# Nanobody mutations against 4-hydroxybenzoyl-CoA reductase subunit gamma

The target is bacterial 4-hydroxybenzoyl-CoA reductase subunit gamma.

Target sequence: MKQQISLDINGRVYDLVVSHRDLLVDVLRKKIGLTGTKKGCGMGDCGACTVLVDGKATLSCITLAITCQGKKITTVEGLALPNGELNPLQAAFINHGAVQCGYCTPGMLMSATGLLDRNPKPTELEIKRAIAGNLCRCTGYKRIVEAIQMASEAMSAQGVK

Starting nanobody, numbered sequentially along the chain: AVQLQASGGGFVQPGGSLRLSCAASGFTFSSYAMGWFRQAPGKEREFVSYINSDGDSTYYEDSVKGRFTISRDNSKNTVYLQMNSLRAEDTATYYCAAGLTYLSLRAGKAYWGQGTQVTVSS

Modelled complex:
Amino acid sequence: MKQQISLDINGRVYDLVVSHRDLLVDVLRKKIGLTGTKKGCGMGDCGACTVLVDGKATLSCITLAITCQGKKITTVEGLALPNGELNPLQAAFINHGAVQCGYCTPGMLMSATGLLDRNPKPTELEIKRAIAGNLCRCTGYKRIVEAIQMASEAMSAQGVK
Amino acid sequence: AVQLQASGGGFVQPGGSLRLSCAASGFTFSSYAMGWFRQAPGKEREFVSYINSDGDSTYYEDSVKGRFTISRDNSKNTVYLQMNSLRAEDTATYYCAAGLTYLSLRAGKAYWGQGTQVTVSS
Repeated sequence: MKQQISLDINGRVYDLVVSHRDLLVDVLRKKIGLTGTKKGCGMGDCGACTVLVDGKATLSCITLAITCQGKKITTVEGLALPNGELNPLQAAFINHGAVQCGYCTPGMLMSATGLLDRNPKPTELEIKRAIAGNLCRCTGYKRIVEAIQMASEAMSAQGVK
Repeated sequence: AVQLQASGGGFVQPGGSLRLSCAASGFTFSSYAMGWFRQAPGKEREFVSYINSDGDSTYYEDSVKGRFTISRDNSKNTVYLQMNSLRAEDTATYYCAAGLTYLSLRAGKAYWGQGTQVTVSS
């Protein structure tokens, strides 16, 4: 059964034809072409597919696209700055060695973004809890936690250019 | 076209209060976080306050915490900044900004308003 829906993704409304069984990750990657979200395990275990739905970290590989109507979806592409500049969180991940193969990175960035939206100066425990659903085989959690801390501190210390 | 129109600035004595408003158009306001920034002459623009898209999380620069209150009305596409106990150091042009996330606002990659002047002087 297919139907037309509208999804608000990264502040833009997309009109799409989907089946009732289409998963959000597949709609994002295949119907819209936003391939920054990675599928990973496909079973909700690894968190690589994490996006934000109404500001909450959400596993897109087990979320039906039709349930996202009327909600706000943010993907890693929505973090993009004009002219290709890295945002402070992306820069901190790179500068602190929190990126190896890069497969887990979009999900980690989305979980961290959701955390920082609710708490711009999180404690180490709050950071650990926010990323607990994201598994990374290539990068140690310590570096990821440090990167998030450094991004938070850098933003608090600087003016807007 | 995206527009952010800030208003409500003026002259006020130290200890006084002002309420700034920023009316938005040209985008889905309820999907965007909002921030207030300020710039004094000869200084870089600095962060003042943040409110998320739903209005349930706020954050303030330390120098204004307890004195300024950010709020929003998504039905009117407007964000507000209530400024109490104003000091001479608060004198600046105040700008509102809209971003999808807190990160976008702090990176300066947002839609920006024109600003409204606040002057605190005896």

All structures and binding outcomes described here are computed predictions, not measurements.

## Lysine 109 to leucine

Lysine 109 to leucine, when placed in the starting design, unfavorably shifts predicted binding. In the binder's CDR3 loop, Lys109 rests against target Leu81 and Pro82 and forms a salt bridge with Glu85. Leucine keeps the nonpolar contacts but loses the bridge, a plausible cost, and binder Leu103 loses contact with target Thr113. The starting design remains the incumbent, the best design so far.

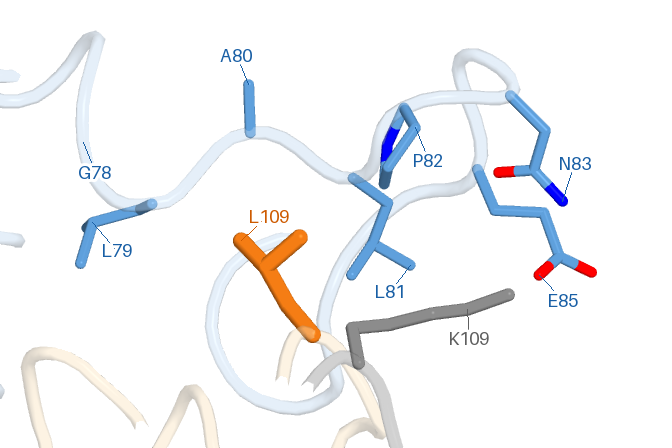
Lysine 109 to leucine, with the old side chain in gray, the new one in orange, and target residues including Leu81, Pro82 and Glu85 in blue. Only one of the repeated predictions is pictured each time, with dashes for its possible hydrogen bonds; the text counts only contacts that most of the models share.

## Leucine 100 to serine, arginine 106 to tyrosine, lysine 109 to tyrosine

In this mutant, the binder's predicted hold on the target is far weaker. In the incumbent, Leu100 meets target Asn10, and Arg106 hydrogen-bonds to the backbone of target Met155 and Gln158. The mutant cannot be placed reliably, so disruption of these contacts or of the Lys109 salt bridge is only an inference.

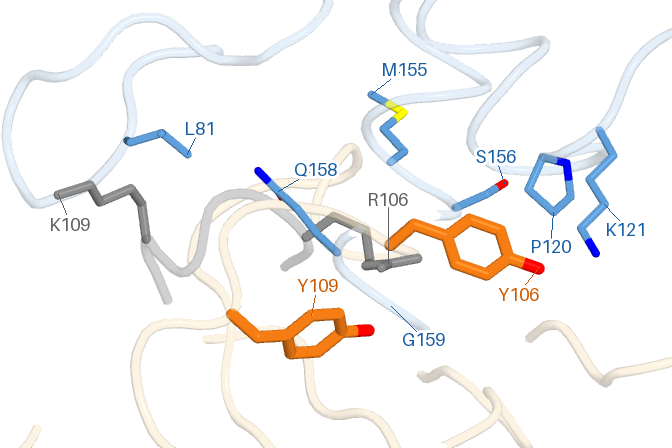
Arginine 106 and lysine 109 to tyrosine, with target Leu81, Met155 and Gln158.

## Leucine 100 to proline, leucine 103 to valine, arginine 106 to leucine

Carrying these mutations, the binder forms a far weaker modelled interaction than the incumbent, with no dependable pose. Binder Leu103 ordinarily lies against target Leu89, Thr113, Leu116 and Met155. Valine may fall short of that patch, proline may distort the loop, and leucine lacks arginine's side-chain hydrogen-bond donors.

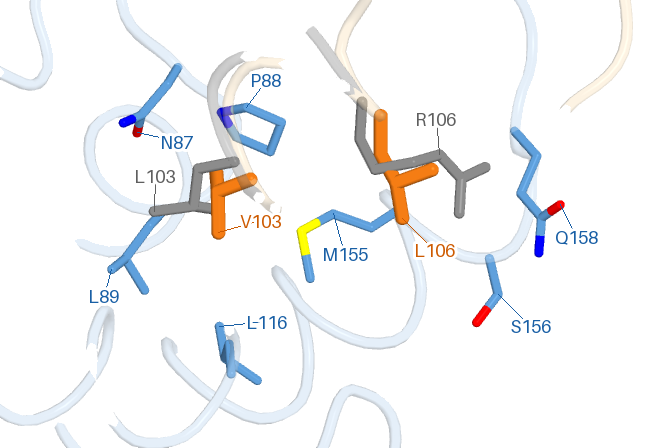
Leucine 103 to valine and arginine 106 to leucine, with target Leu89, Leu116 and Met155.

## Asparagine 52 to arginine, threonine 101 to glutamine, tyrosine 102 to leucine

As far as predicted binding goes, this combination is highly detrimental, and the complex is uncertain. In the incumbent, Asn52 of CDR2 grazes target Asp117, Thr101 contacts target Thr113, and Tyr102 covers target Leu116, Pro120 and Met155. Loss of the ring or crowding by the longer side chains could be responsible.

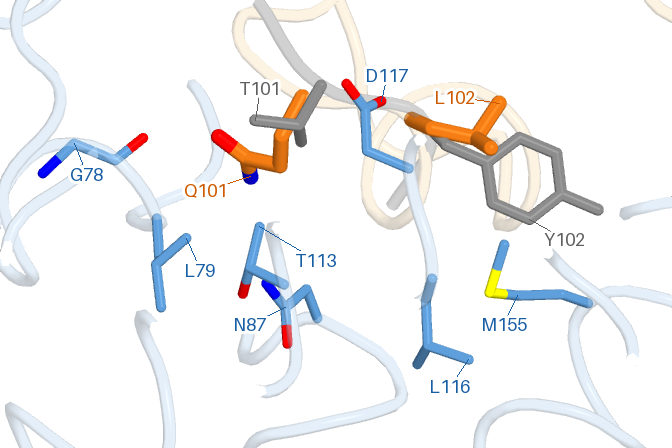
Tyrosine 102 to leucine and threonine 101 to glutamine, with target Thr113, Leu116 and Asp117.

## Arginine 106 to lysine

Arginine 106 to lysine, when placed in the incumbent, shifts predicted binding sharply for the worse and leaves no trustworthy pose. Positive charge alone therefore appears insufficient. Arginine's broad guanidinium group can donate hydrogen bonds in several directions, which probably suits the target backbone at Met155 and Gln158 better than lysine's amine.

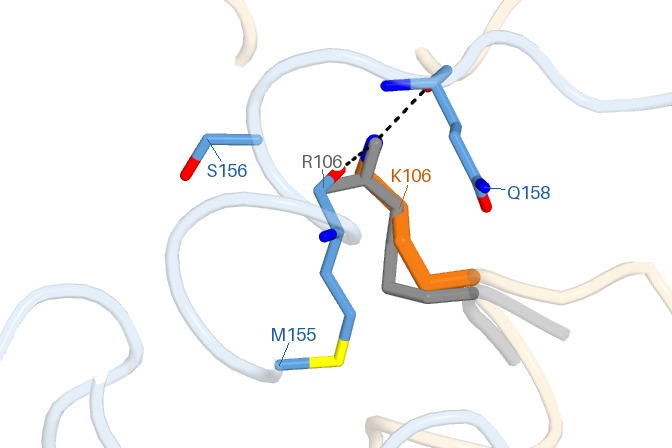
Arginine 106 to lysine, with target Met155, Ser156 and Gln158.

## Aspartate 54 to tyrosine, leucine 100 to tyrosine, leucine 105 to tyrosine

In the triple tyrosine mutant, the expected hold on the target is much weaker. Beforehand, binder Leu100 contacts target Asn10, while binder Asp54 and Leu105 only brush the target's Asp54 and Val160, respectively. The rings may be too bulky, but without a reliable structure the cause is unresolved.

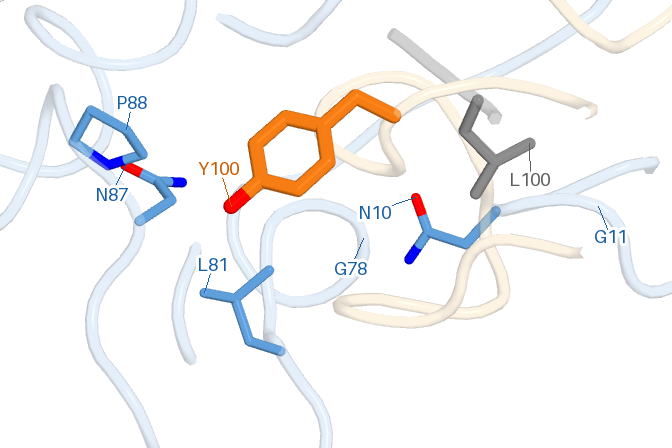
Leucine 100 to tyrosine, overlaid on the incumbent's pose, with target Asn10, Gly11 and Gly78.

## Tyrosine 102 to methionine, leucine 103 to asparagine, alanine 107 to methionine

With these CDR3 mutations, the computed interaction is far weaker than the incumbent's, and its geometry is unclear. Position 102 loses its ring, and position 103 brings a polar amide to a largely hydrophobic patch. Methionine may also overfill the space where binder Ala107 meets target Leu81 and Pro88.

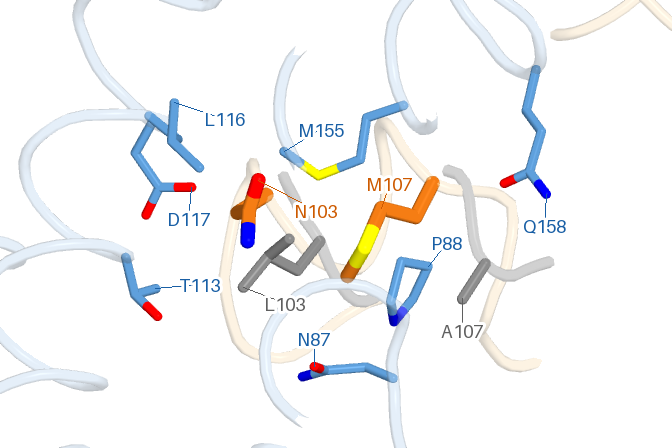
Leucine 103 to asparagine and alanine 107 to methionine, with target Pro88, Leu116 and Met155.

## Alanine 33 to serine, tyrosine 102 to leucine, arginine 106 to methionine

For predicted binding, this set is strongly detrimental, yielding no convincing pose. Ala33 in CDR1 has no steady target contact, so the likelier causes are the loss of the binder's Tyr102 ring and Arg106 hydrogen bonds.

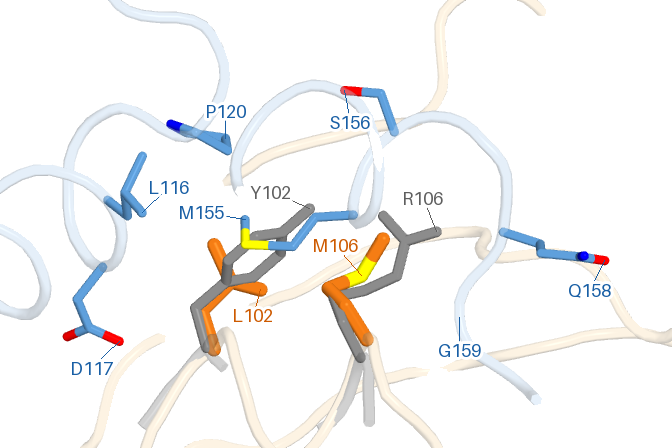
Tyrosine 102 to leucine and arginine 106 to methionine, with target Leu116, Pro120 and Met155.

## Leucine 103 to isoleucine, leucine 105 to tyrosine, arginine 106 to glutamate

Placed in the incumbent, these mutations shift modelled binding very unfavorably, and the binder's position becomes uncertain. Unlike arginine, a charged glutamate cannot donate hydrogen bonds to target backbone carbonyls. Altered branching at binder position 103 and added bulk at 105 may also contribute.

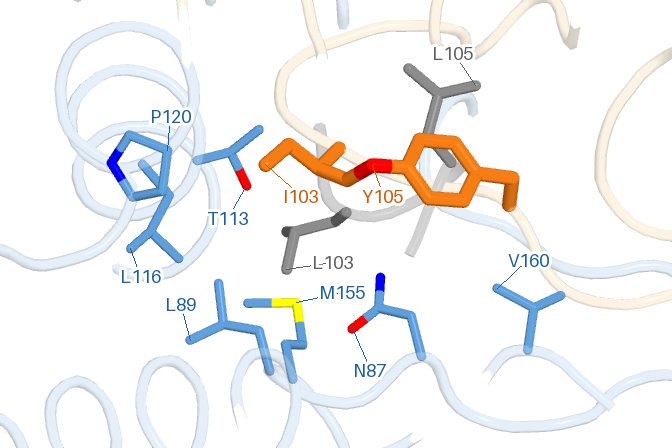
Leucine 103 to isoleucine and leucine 105 to tyrosine, overlaid on the incumbent's pose, with target Leu89, Met155 and Val160.

## Serine 104 to threonine

In the serine 104 to threonine mutant, the predicted hold on the target is stronger. Ser104 in CDR3 skims target Gly78, and threonine also lightly touches target Leu79. Its extra methyl group may improve the fit or steady the loop, although such faint contacts explain little. This mutant becomes the incumbent.

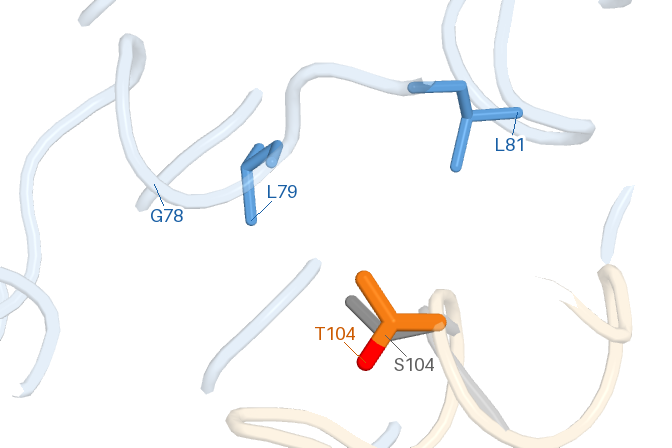
Serine 104 to threonine, with target Gly78, Leu79 and Leu81.

## Tyrosine 102 to leucine

Carrying tyrosine 102 to leucine, the binder forms a far weaker predicted interaction than the incumbent and has no settled pose. Tyr102 hydrogen-bonds to target Asp117 through its backbone, which leucine could also do. The loss thus points to the side chain, whose ring probably spans target Leu116, Pro120 and Met155 better.

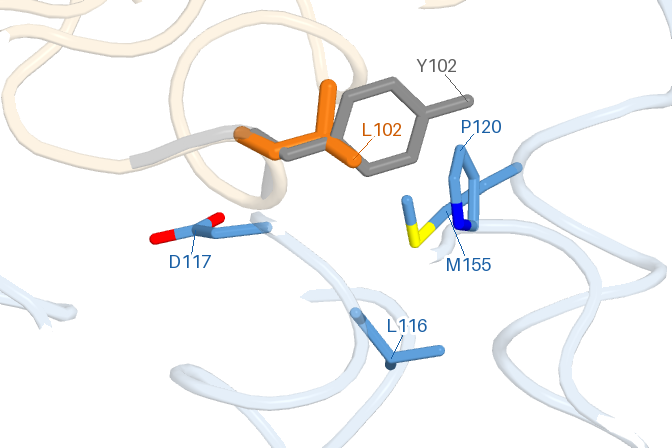
Tyrosine 102 to leucine, with target Leu116, Asp117, Pro120 and Met155.

## Aspartate 56 to tyrosine, leucine 103 to methionine, alanine 107 to valine

As far as computed binding goes, this combination is beneficial. The incumbent's Leu103 now contacts target Leu79, Asn87, Leu89 and Met155; flexible methionine keeps these and adds Pro88. Binder Val107 meets target Leu81 and Pro88 as alanine does, but offers more nonpolar surface. Neither residue at CDR2 position 56 steadily touches the target, and binder Tyr50 loses contact with target Pro120. Fuller CDR3 packing is a plausible explanation, though no mutation is isolated. All three are carried forward.

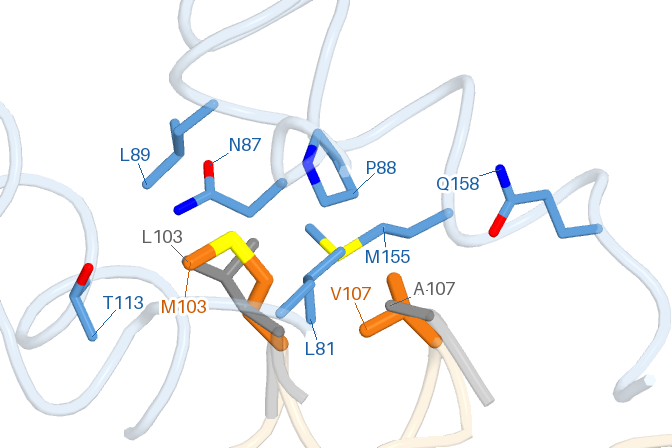
Leucine 103 to methionine and alanine 107 to valine, with target Leu81, Pro88 and Leu89.

## Serine 31 to glutamate, leucine 100 to serine, methionine 103 to tyrosine

Introduced into the incumbent, these mutations greatly weaken expected binding and leave the pose in doubt. Ser31 in CDR1 hydrogen-bonds to target Asp8, which could repel glutamate. Binder Ser100 offers less surface to target Asn10, and tyrosine may not fit where binder Met103 sits.

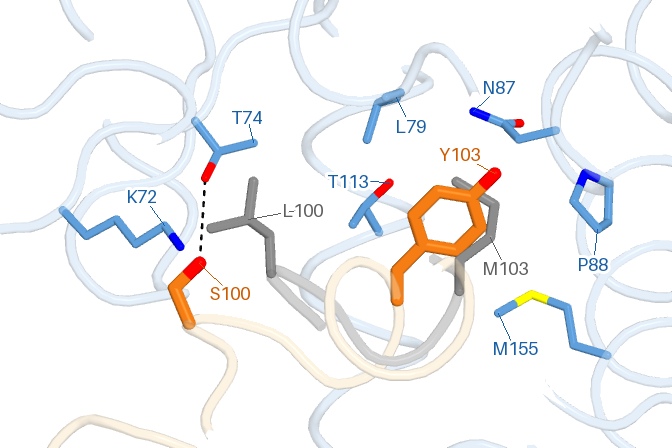
Methionine 103 to tyrosine and leucine 100 to serine, with target Lys72, Leu79 and Pro88.

## Tyrosine 32 to asparagine, leucine 100 to lysine, lysine 109 to isoleucine

In this mutant, the modelled hold on the target is far weaker. Binder Leu100 lies against target Asn10 and makes a backbone hydrogen bond to target Lys72; lysine scarcely engages either, perhaps through charge repulsion. Binder position 32 loses its light touch on target Gly11, while Ile109 retains contact with target Leu81 and Pro82.

Elsewhere, binder Ser31 loses its hydrogen bond to target Asp8, binder Thr101 leaves target Thr113, and binder Met103 trades target Leu79 for Thr113. The incumbent stays.

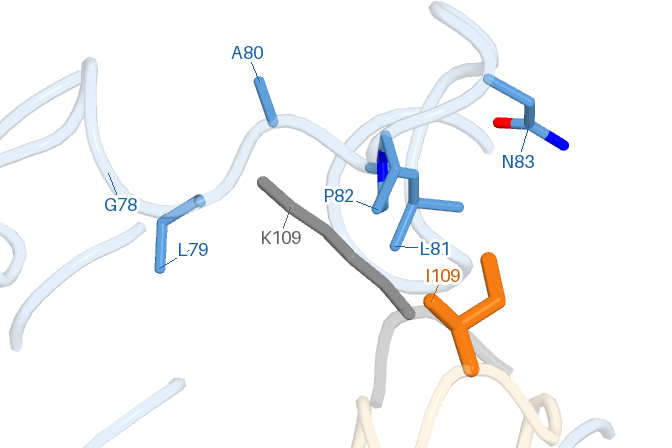
Lysine 109 to isoleucine, with target Leu81 and Pro82.

## Tyrosine 56 to aspartate, serine 57 to valine, lysine 109 to proline

Carrying these mutations, the binder forms a stronger predicted interaction than the incumbent. The restored Asp56 now makes a salt bridge with target Arg118, and Val57 rests on that arginine as serine did. Binder Pro109 only grazes target Pro82 and Val160, but the lysine it replaces, while contacting target Leu81 and Pro82, already lacks its salt bridge.

Binder Tyr32, Leu100 and Thr104 gain packing against target Gly11, Gly78 and Leu79, respectively, while binder Arg45 and Tyr50 lose packing against target Val160 and Asp117. The new bridge and a stiffer CDR3 may both help, but their effects cannot be separated. All three mutations are kept.

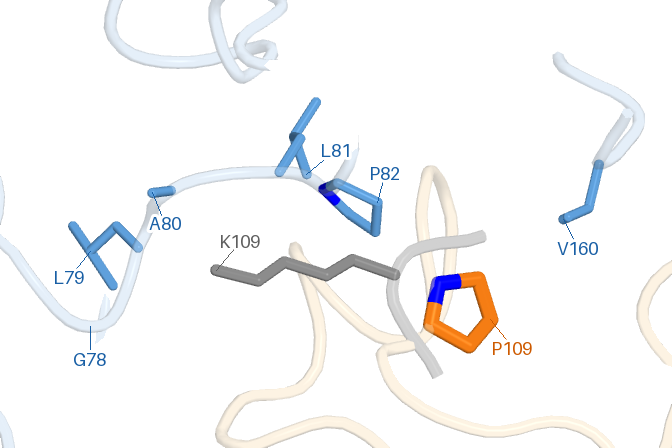
Lysine 109 to proline, with target Leu81, Pro82 and Val160.

## The final design and what the target favors

This last mutant is the best overall, with far better predicted binding than the start. It differs from the start by Val57, Met103, Thr104, Val107 and Pro109.

Final sequence: AVQLQASGGGFVQPGGSLRLSCAASGFTFSSYAMGWFRQAPGKEREFVSYINSDGDVTYYEDSVKGRFTISRDNSKNTVYLQMNSLRAEDTATYYCAAGLTYMTLRVGPAYWGQGTQVTVSS

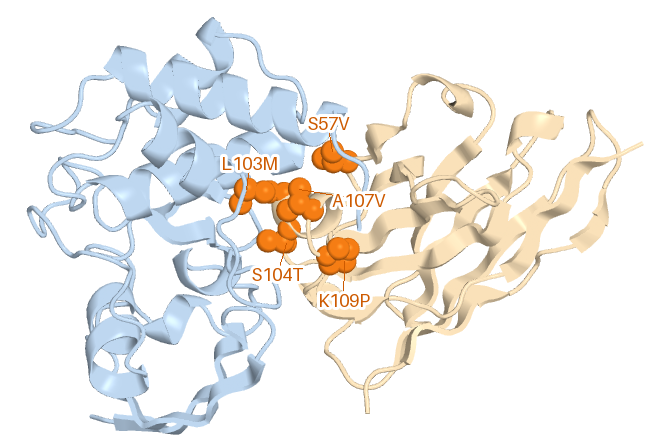
The final complex, with the target in pale blue, the binder in pale orange and side chains that differ from the start as orange spheres.

The predictions favor an interface centered on CDR3, with a tyrosine ring at 102 against target Leu116, Pro120 and Met155, and arginine at 106 bonding to the target backbone at Met155. They prefer threonine to serine at 104, beside target Leu79. On evidence from combined mutations only, they also favor leucine at 100, flexible hydrophobic methionine at 103, compact valine at 107, and aspartate and valine at 56 and 57 facing target Arg118, together with proline at 109. Binder Ser31 and Tyr50 add modelled hydrogen bonds, Tyr59 covers target Pro120 and Lys121, and framework Phe37 and Trp112 contact target Val160.

The predictions most clearly disfavor leucine at 102 and replacement of Arg106, even by lysine. Leucine at 109 is also unfavorable where it removes a salt bridge, and every tested combination that replaces Leu100 fares far worse.